Interviewer: What is the target?

Designer: A phosphatase, an enzyme that removes phosphate groups, from Roseibacillus persicicus. The sequence may be only one domain of it. The binder is a nanobody, numbered straight along its chain.

Interviewer: Here are both sequences.
Target: MKAPITNCYIVEPGKLIAGEYPRDLEEESSQKKIDSLLAAGVSLFLDLTEEGEGRNPLLPYTHLIREATHQRLPIPDVSTPRNQAEAARILDVIDGAIAKDETVYVHCWGGIGRTGTIVGCWLARHHGGGSAGYTRLQQIWKTCPKSATRDSPETAAQRQFVKDWPAGQ
Starting nanobody, the first parent sequence: QVQLQESGGGLVQAGGSLRLSCAASGTSLGVIADGWYRQAPGKQREWVAGILSRGKAYYADFVKGRFTISRDNAKNTVFLQMNSLKPEDTAVYYCNRKLRTGVGGATPWGKGTQVTVSS
Where does the nanobody sit?

Designer: On a patch built from the target's helix around Asp35 to Ala40, the loop at Gly41 to Ser43, Arg66 and Glu67, and the stretch from Ile98 to Thr103, with Pro13 and Gly14 at the edge. It mixes small greasy surfaces with acidic groups. Every structure and every verdict on binding here is computed; nothing has been measured.

Interviewer: The first candidate carries A106S and T107S. What do those residues do beforehand?

Designer: Both are in CDR3. Ala106 rests against the target's Asp101, which Thr107 only grazes. Affinity is expected to stay about the same, so the parent sequence stands. Ser106 adds a side-chain hydrogen bond to the backbone of Asp101, while Ser107 still only grazes it. The swaps are small, which probably explains the small effect.

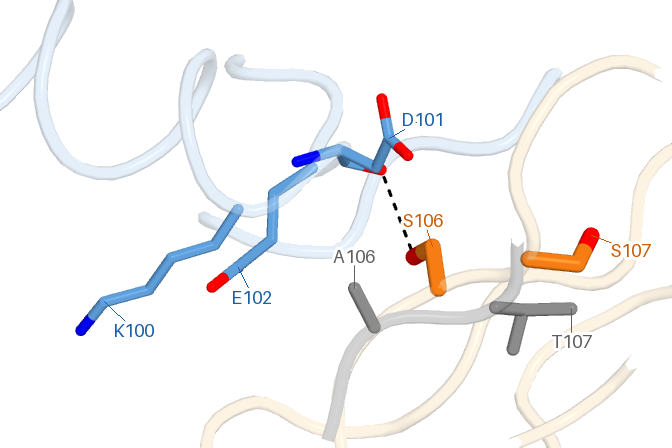
Binder changes A106S and T107S near target Lys100, Asp101 and Glu102, with old side chains gray, new ones orange and target residues blue. These views use one predicted model apiece and draw its polar contacts as dashes; the discussion ignores those that don't recur across predictions.

Interviewer: Next, I32L in CDR1 with G105A in CDR3?

Designer: Ile32 packs against the target's Leu38, Ser43, Glu67 and Ala68; Gly105 has no steady contact. Together the changes are expected to enhance affinity, and both enter the parent sequence. Leu32 now leans on Gly41 and Ser43, Ala105 brushes Asp101, and the binder's Lys98 gains contact with Gly14. Leucine stays greasy, which plausibly suits the spot, but the pair can't be split into separate credits.

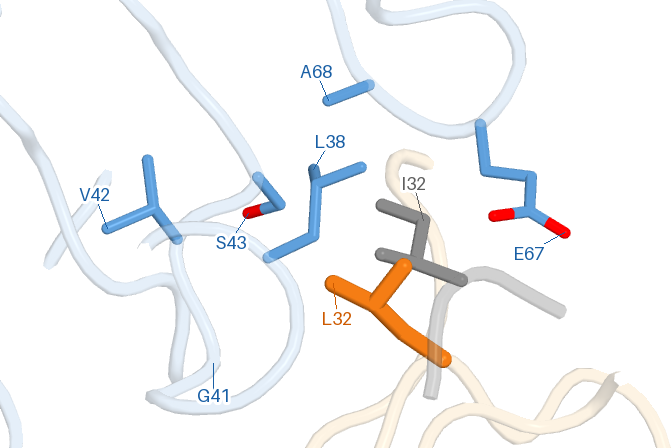
Binder change I32L near target Leu38, Gly41, Val42, Ser43, Glu67 and Ala68.

Interviewer: Then L52F in CDR2 and T101S in CDR3?

Designer: Leu52 packs on the target's Asp35, Leu38 and Ala39. Thr101 hydrogen-bonds to Glu102 and to the backbone of Ser43. This candidate is expected to reduce affinity sharply, and the parent sequence is kept. The model no longer settles on a reliable binding arrangement, so there are no new contacts to read. Phenylalanine's extra bulk may be a poor fit.

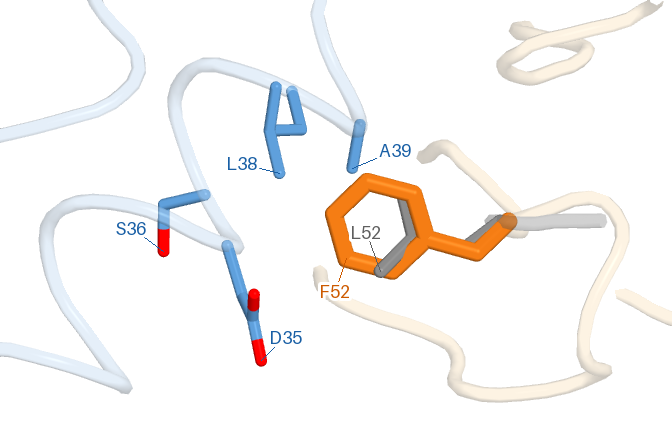
Binder change L52F, laid onto the earlier pose, near target Asp35, Ser36, Leu38 and Ala39.

Interviewer: What about L52I with K98T?

Designer: Leu52 has the contacts just described. Lys98, in CDR3, forms a salt bridge with the target's Asp101 and hydrogen bonds to Thr103 and to the backbones of Gly14 and Asp101. A large loss of affinity is expected; neither change is kept. The nanobody shifts to a different pose, where Ile52 meets Asp95 and Thr98 merely skims Lys15 and Ile98. Threonine has no charge to offer Asp101, a likely part of the problem.

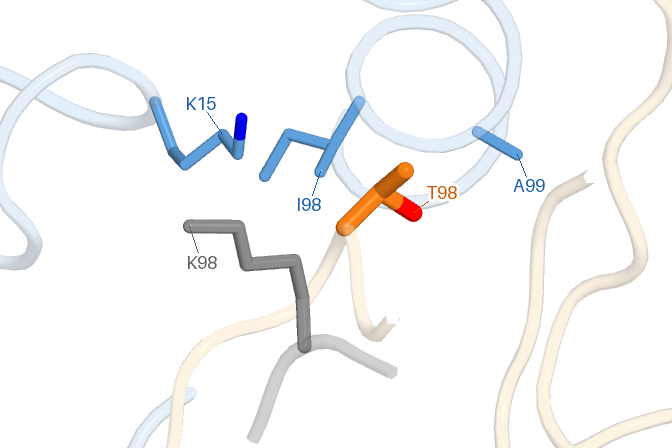
Binder change K98T, with the old binder laid onto the new pose, near target Lys15, Ile98 and Ala99.

Interviewer: And L32Y plus I51A?

Designer: Leu32 packs on the target's Gly41 and Ser43, while Ile51 in CDR2 makes slight contact with Ala39. The pair is expected to reduce affinity by a wide margin, so the parent sequence is unchanged. No dependable interface is predicted. Tyrosine is larger and more polar than leucine, which may disturb the fit, though I51A could contribute.

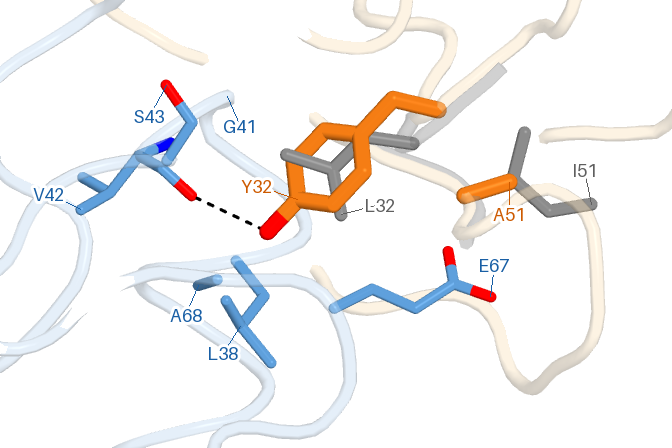
Binder changes L32Y and I51A near target Leu38, Gly41, Val42, Ser43, Glu67 and Ala68.

Interviewer: The next candidate has L52W and R54S, both in CDR2.

Designer: Leu52 covers the target's Asp35, Leu38 and Ala39. Arg54 forms a salt bridge with Asp35, although it also lies near the like-charged Arg66. Affinity is expected to fall steeply, and the parent sequence holds. Again the modelled complex is unreliable. Tryptophan brings much more bulk and serine gives up the charge; either could be to blame.

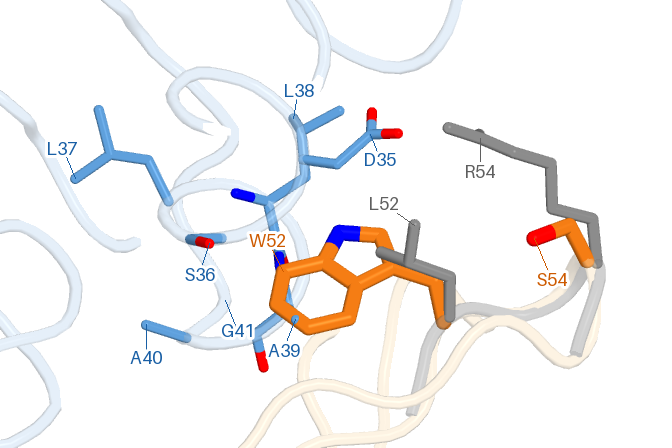
Binder changes L52W and R54S, laid onto the earlier pose, near target Asp35, Ser36, Leu37, Leu38, Ala39, Ala40 and Gly41.

Interviewer: Now R54S with T107S?

Designer: Arg54 holds that salt bridge to the target's Asp35. Thr107 now bonds to Asp101 through both its backbone and its side chain. The prediction is again a severe drop in affinity, and both changes are dropped. Ser54 has no steady contact, Ser107 keeps a side-chain bond to Asp101, and Lys98 loses its bond to Thr103. The missing positive charge at 54 is a reasonable suspect.

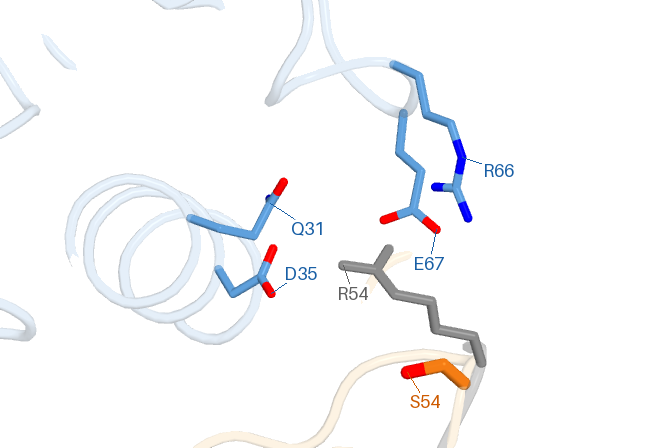
Binder change R54S near target Gln31, Asp35, Arg66 and Glu67.

Interviewer: What happens with V103G and T107S, both in CDR3?

Designer: Val103 has no steady contact with the target, and Thr107 has its two bonds to Asp101. This combination is expected to enhance affinity, and both changes join the parent sequence. Gly103 gains a backbone-to-backbone hydrogen bond with Lys100, Ala106 gains one with Ala99, and Ser107 keeps both bonds to Asp101. Glycine's small size may let the loop come closer. The result also shows that T107S can be tolerated, which deepens suspicion of R54S in the previous candidate.

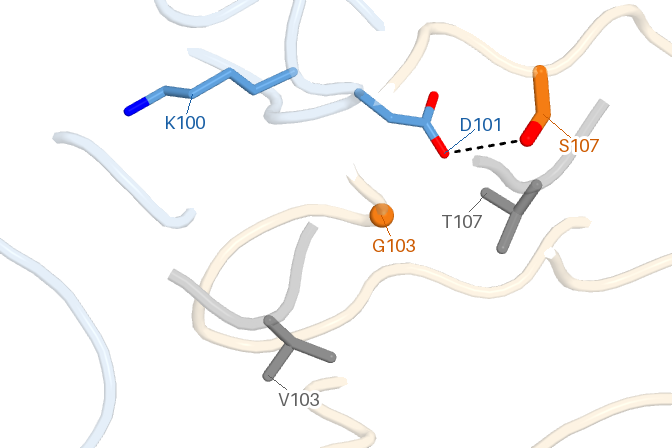
Binder changes T107S and V103G near target Lys100 and Asp101.

Interviewer: Y58R in CDR2, with G102N in CDR3?

Designer: Tyr58 hydrogen-bonds to the target's Asp35 and packs on Asp35, Ser36 and Ala39. Gly102 lightly touches Lys100, Asp101 and Glu102. Affinity is expected to drop heavily, so the parent sequence stays. The model finds no trustworthy pose. Arginine could in principle pair with Asp35, but it lacks tyrosine's aromatic ring, which may matter here.

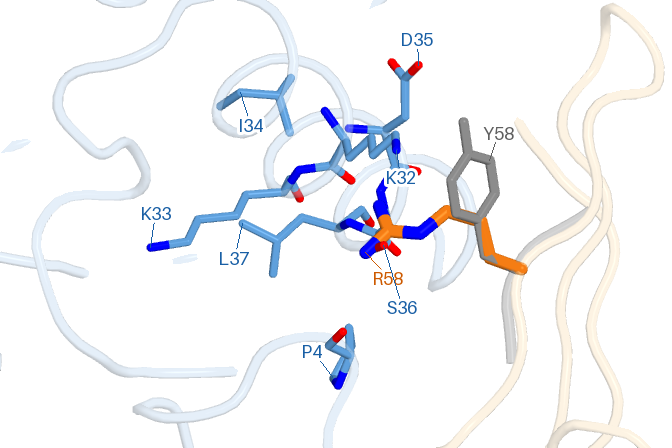
Binder change Y58R, laid onto the earlier pose, near target Pro4, Lys32, Lys33, Ile34, Asp35, Ser36 and Leu37.

Interviewer: Then L52R and N96D?

Designer: Leu52 still covers the target's Asp35, Leu38 and Ala39, and Asn96 in CDR3 just reaches Gly14. Much weaker binding is expected, and neither change is carried forward. No firm interface emerges. A charged arginine is probably a poor partner for Leu38 and Ala39.

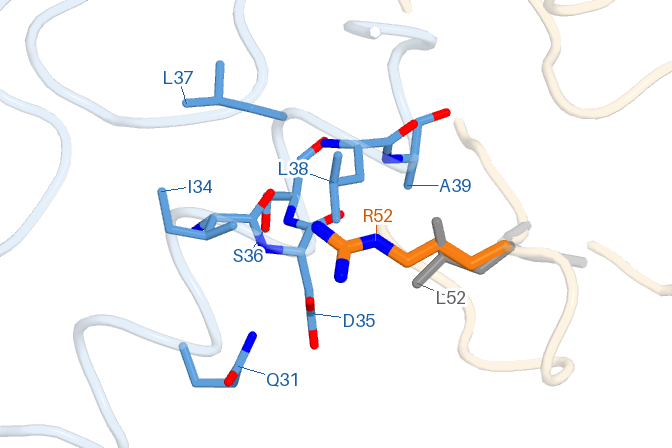
Binder change L52R, laid onto the earlier pose, near target Gln31, Ile34, Asp35, Ser36, Leu37, Leu38 and Ala39.

Interviewer: T101G and A105D, both in CDR3?

Designer: Thr101 has a faint contact with the target's Glu102; Ala105 has faint ones with Ala99, Lys100 and Asp101. The candidate is expected to reduce affinity strongly, leaving the parent sequence in place. Gly101 grazes Lys100 and Glu102, Asp105 grazes only Ala99, and Leu32 loses Gly41. A negative charge at 105 may be repelled by nearby Asp101.

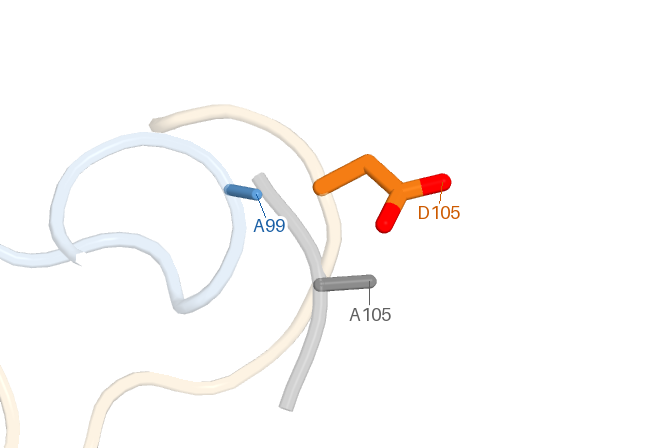
Binder change A105D near target Ala99.

Interviewer: What of K98A with T101K?

Designer: Lys98 has its salt bridge to the target's Asp101 and its hydrogen bonds around Gly14 and Thr103, while Thr101 barely meets Glu102. A large fall in affinity is expected; the parent sequence remains. The predicted complex loses its definition. Alanine cannot replace lysine's charge, a likely factor, but T101K is not ruled out.

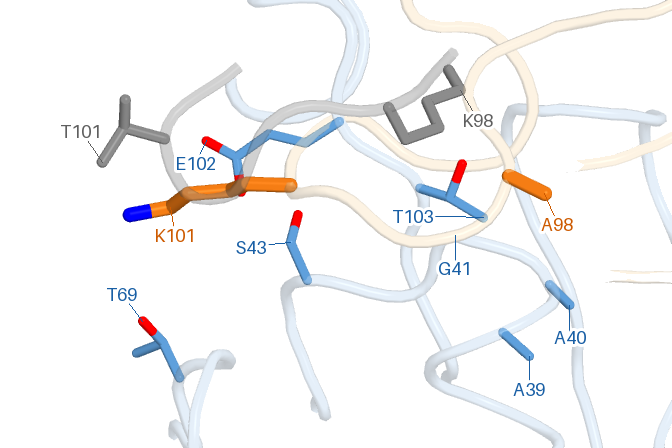
Binder changes K98A and T101K, laid onto the earlier pose, near target Ala39, Ala40, Gly41, Ser43, Thr69, Glu102 and Thr103.

Interviewer: And A33N in CDR1 with R100F in CDR3?

Designer: Ala33 packs on the target's Ala39, and Arg100 forms a salt bridge with Glu67. Affinity is expected to suffer badly, so both changes are left out. No reliable contacts are modelled. Phenylalanine cannot pair with Glu67's charge, which may be part of the cause.

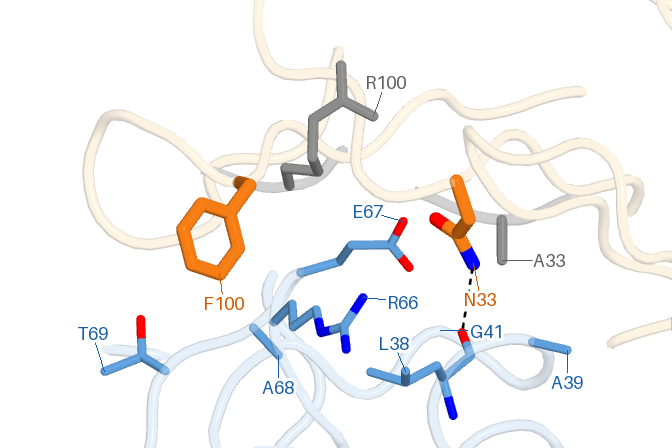
Binder changes R100F and A33N near target Leu38, Ala39, Gly41, Arg66, Glu67, Ala68 and Thr69.

Interviewer: L52I and R54K are both mild swaps. How do they do?

Designer: Leu52 packs on the target's Asp35, Leu38 and Ala39, and Arg54 pairs with Asp35. Even so, the two together are expected to reduce affinity greatly, and the parent sequence is retained. Ile52 keeps Leu38 and Ala39 but loses Asp35. Lys54 stays near Arg66 without the salt bridge. Like charge alone seems not to make lysine an equal substitute, though the blame is shared.

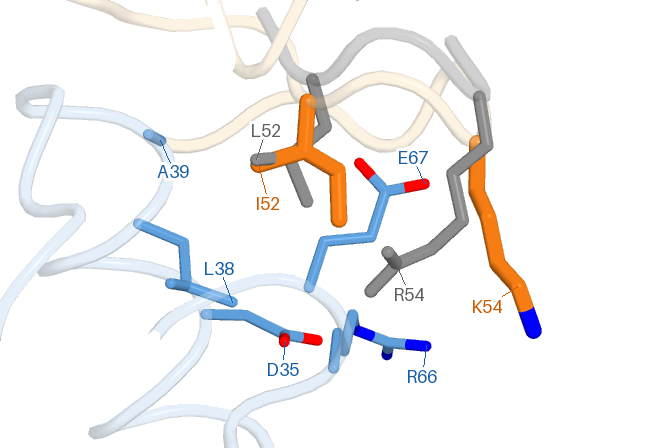
Binder changes L52I and R54K near target Asp35, Leu38, Ala39, Arg66 and Glu67.

Interviewer: Next, L32I with R54S?

Designer: Leu32 packs on the target's Gly41 and Ser43; Arg54 has its salt bridge to Asp35. The outlook is a marked loss of affinity, and neither change is adopted. Ile32 returns to Leu38, Ser43, Glu67 and Ala68, but Ser54 has no steady contact, and Lys98 loses its salt bridge with Asp101. Losing positive charge at 54 again looks costly, though L32I may add to it.

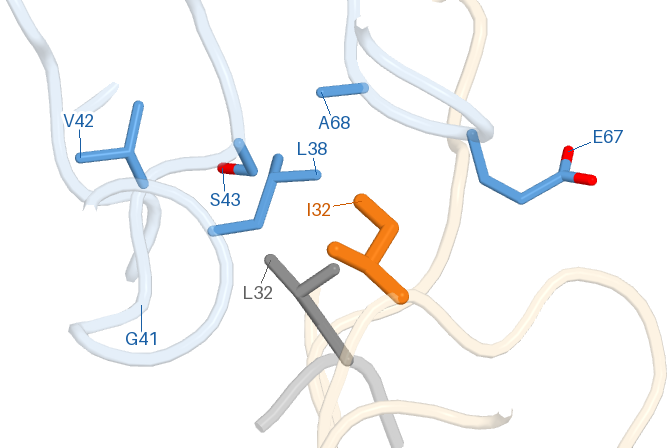
Binder change L32I near target Leu38, Gly41, Val42, Ser43, Glu67 and Ala68.

Interviewer: L52D with G103Q?

Designer: Leu52 sits against the target's Asp35, Leu38 and Ala39, and Gly103 shares a backbone hydrogen bond with Lys100. Affinity is expected to be roughly unchanged, so the parent sequence is kept. Yet the pose is different: Asp52 grazes Asp95, Gly96 and Ala99, and Gln103 has no steady contact. The contacts don't explain the tie, and it says little about whether aspartate suits the original site.

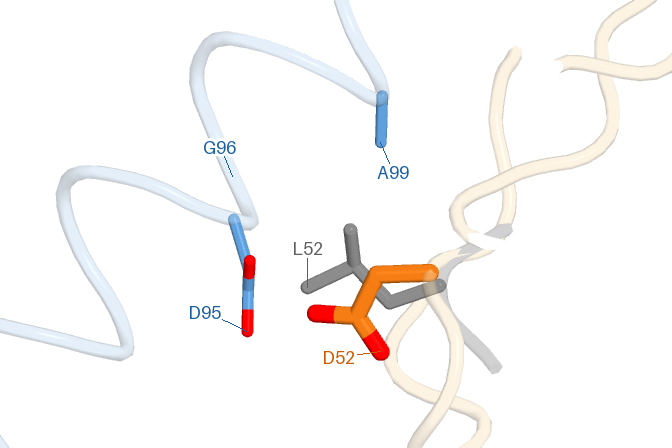
Binder change L52D, with the old binder laid onto the new pose, near target Asp95, Gly96 and Ala99.

Interviewer: D34Y in CDR1 and A106N in CDR3?

Designer: Asp34 lightly touches the target's Ala39, and Ala106 has a backbone hydrogen bond with Ala99. The pair is expected to reduce affinity severely; the parent sequence stands. No dependable pose is found. Both new side chains are larger, so crowding is possible.

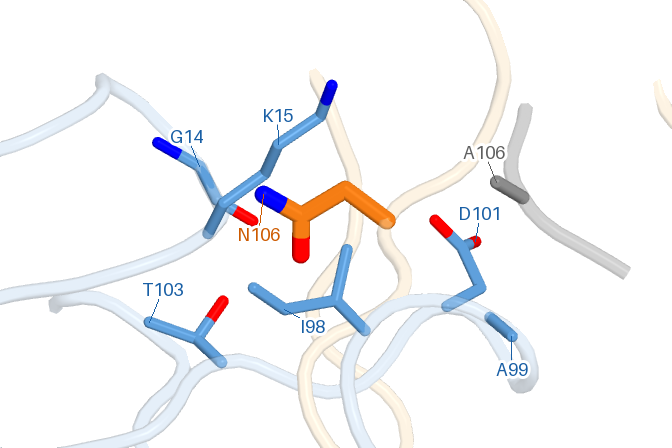
Binder change A106N, laid onto the earlier pose, near target Gly14, Lys15, Ile98, Ala99, Asp101 and Thr103.

Interviewer: And I51L with S53V, both in CDR2?

Designer: Ile51 slightly touches the target's Ala39, and Ser53 slightly touches Glu67. Affinity is expected to fall far, and both changes are set aside. The model gives no reliable interface, and such light contacts don't explain so large a drop.

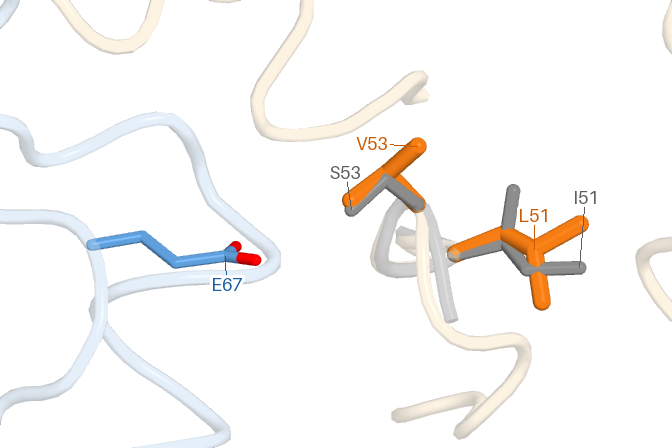
Binder changes I51L and S53V, laid onto the earlier pose, near target Glu67.

Interviewer: So which sequence comes out on top?

Designer: The parent sequence carrying I32L, G105A, V103G and T107S. It is expected to enhance affinity greatly over the starting nanobody.
Final nanobody: QVQLQESGGGLVQAGGSLRLSCAASGTSLGVLADGWYRQAPGKQREWVAGILSRGKAYYADFVKGRFTISRDNAKNTVFLQMNSLKPEDTAVYYCNRKLRTGGGAASPWGKGTQVTVSS

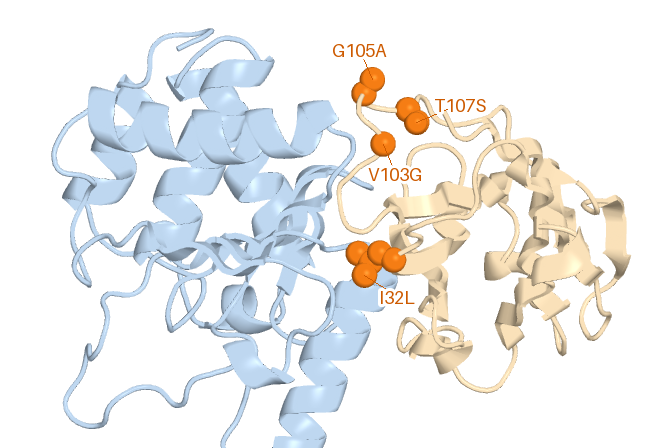
The whole final complex, with the target pale blue, the binder pale orange and the side chains that differ from the start shown as orange spheres.

Interviewer: What does this target want from a binder?

Designer: The predictions favor a greasy, medium-sized side chain at 52 over the target's Leu38 and Ala39. Leucine is the best seen; phenylalanine, tryptophan, arginine and isoleucine all appear in losing pairs, and aspartate ties only in another pose. At 32, leucine is favored and tyrosine looks risky.

Positive charge matters in three places: Arg54 facing Asp35, Lys98 facing Asp101 and Arg100 facing Glu67. Every candidate that alters one of these is predicted to do much worse, though always with a second change present. Tyr58 seems best left aromatic beside Asp35.

In CDR3, the predictions favor small residues: glycine at 103, alanine at 105, alanine or serine at 106, and serine at 107, close to the backbone of Lys100 and Ala99 and to Asp101. What to avoid is added bulk at 52, lost positive charge at 54, 98 or 100, and negative charge at 105. Since the changes came in pairs, each of these lessons is a strong hint, not a proof.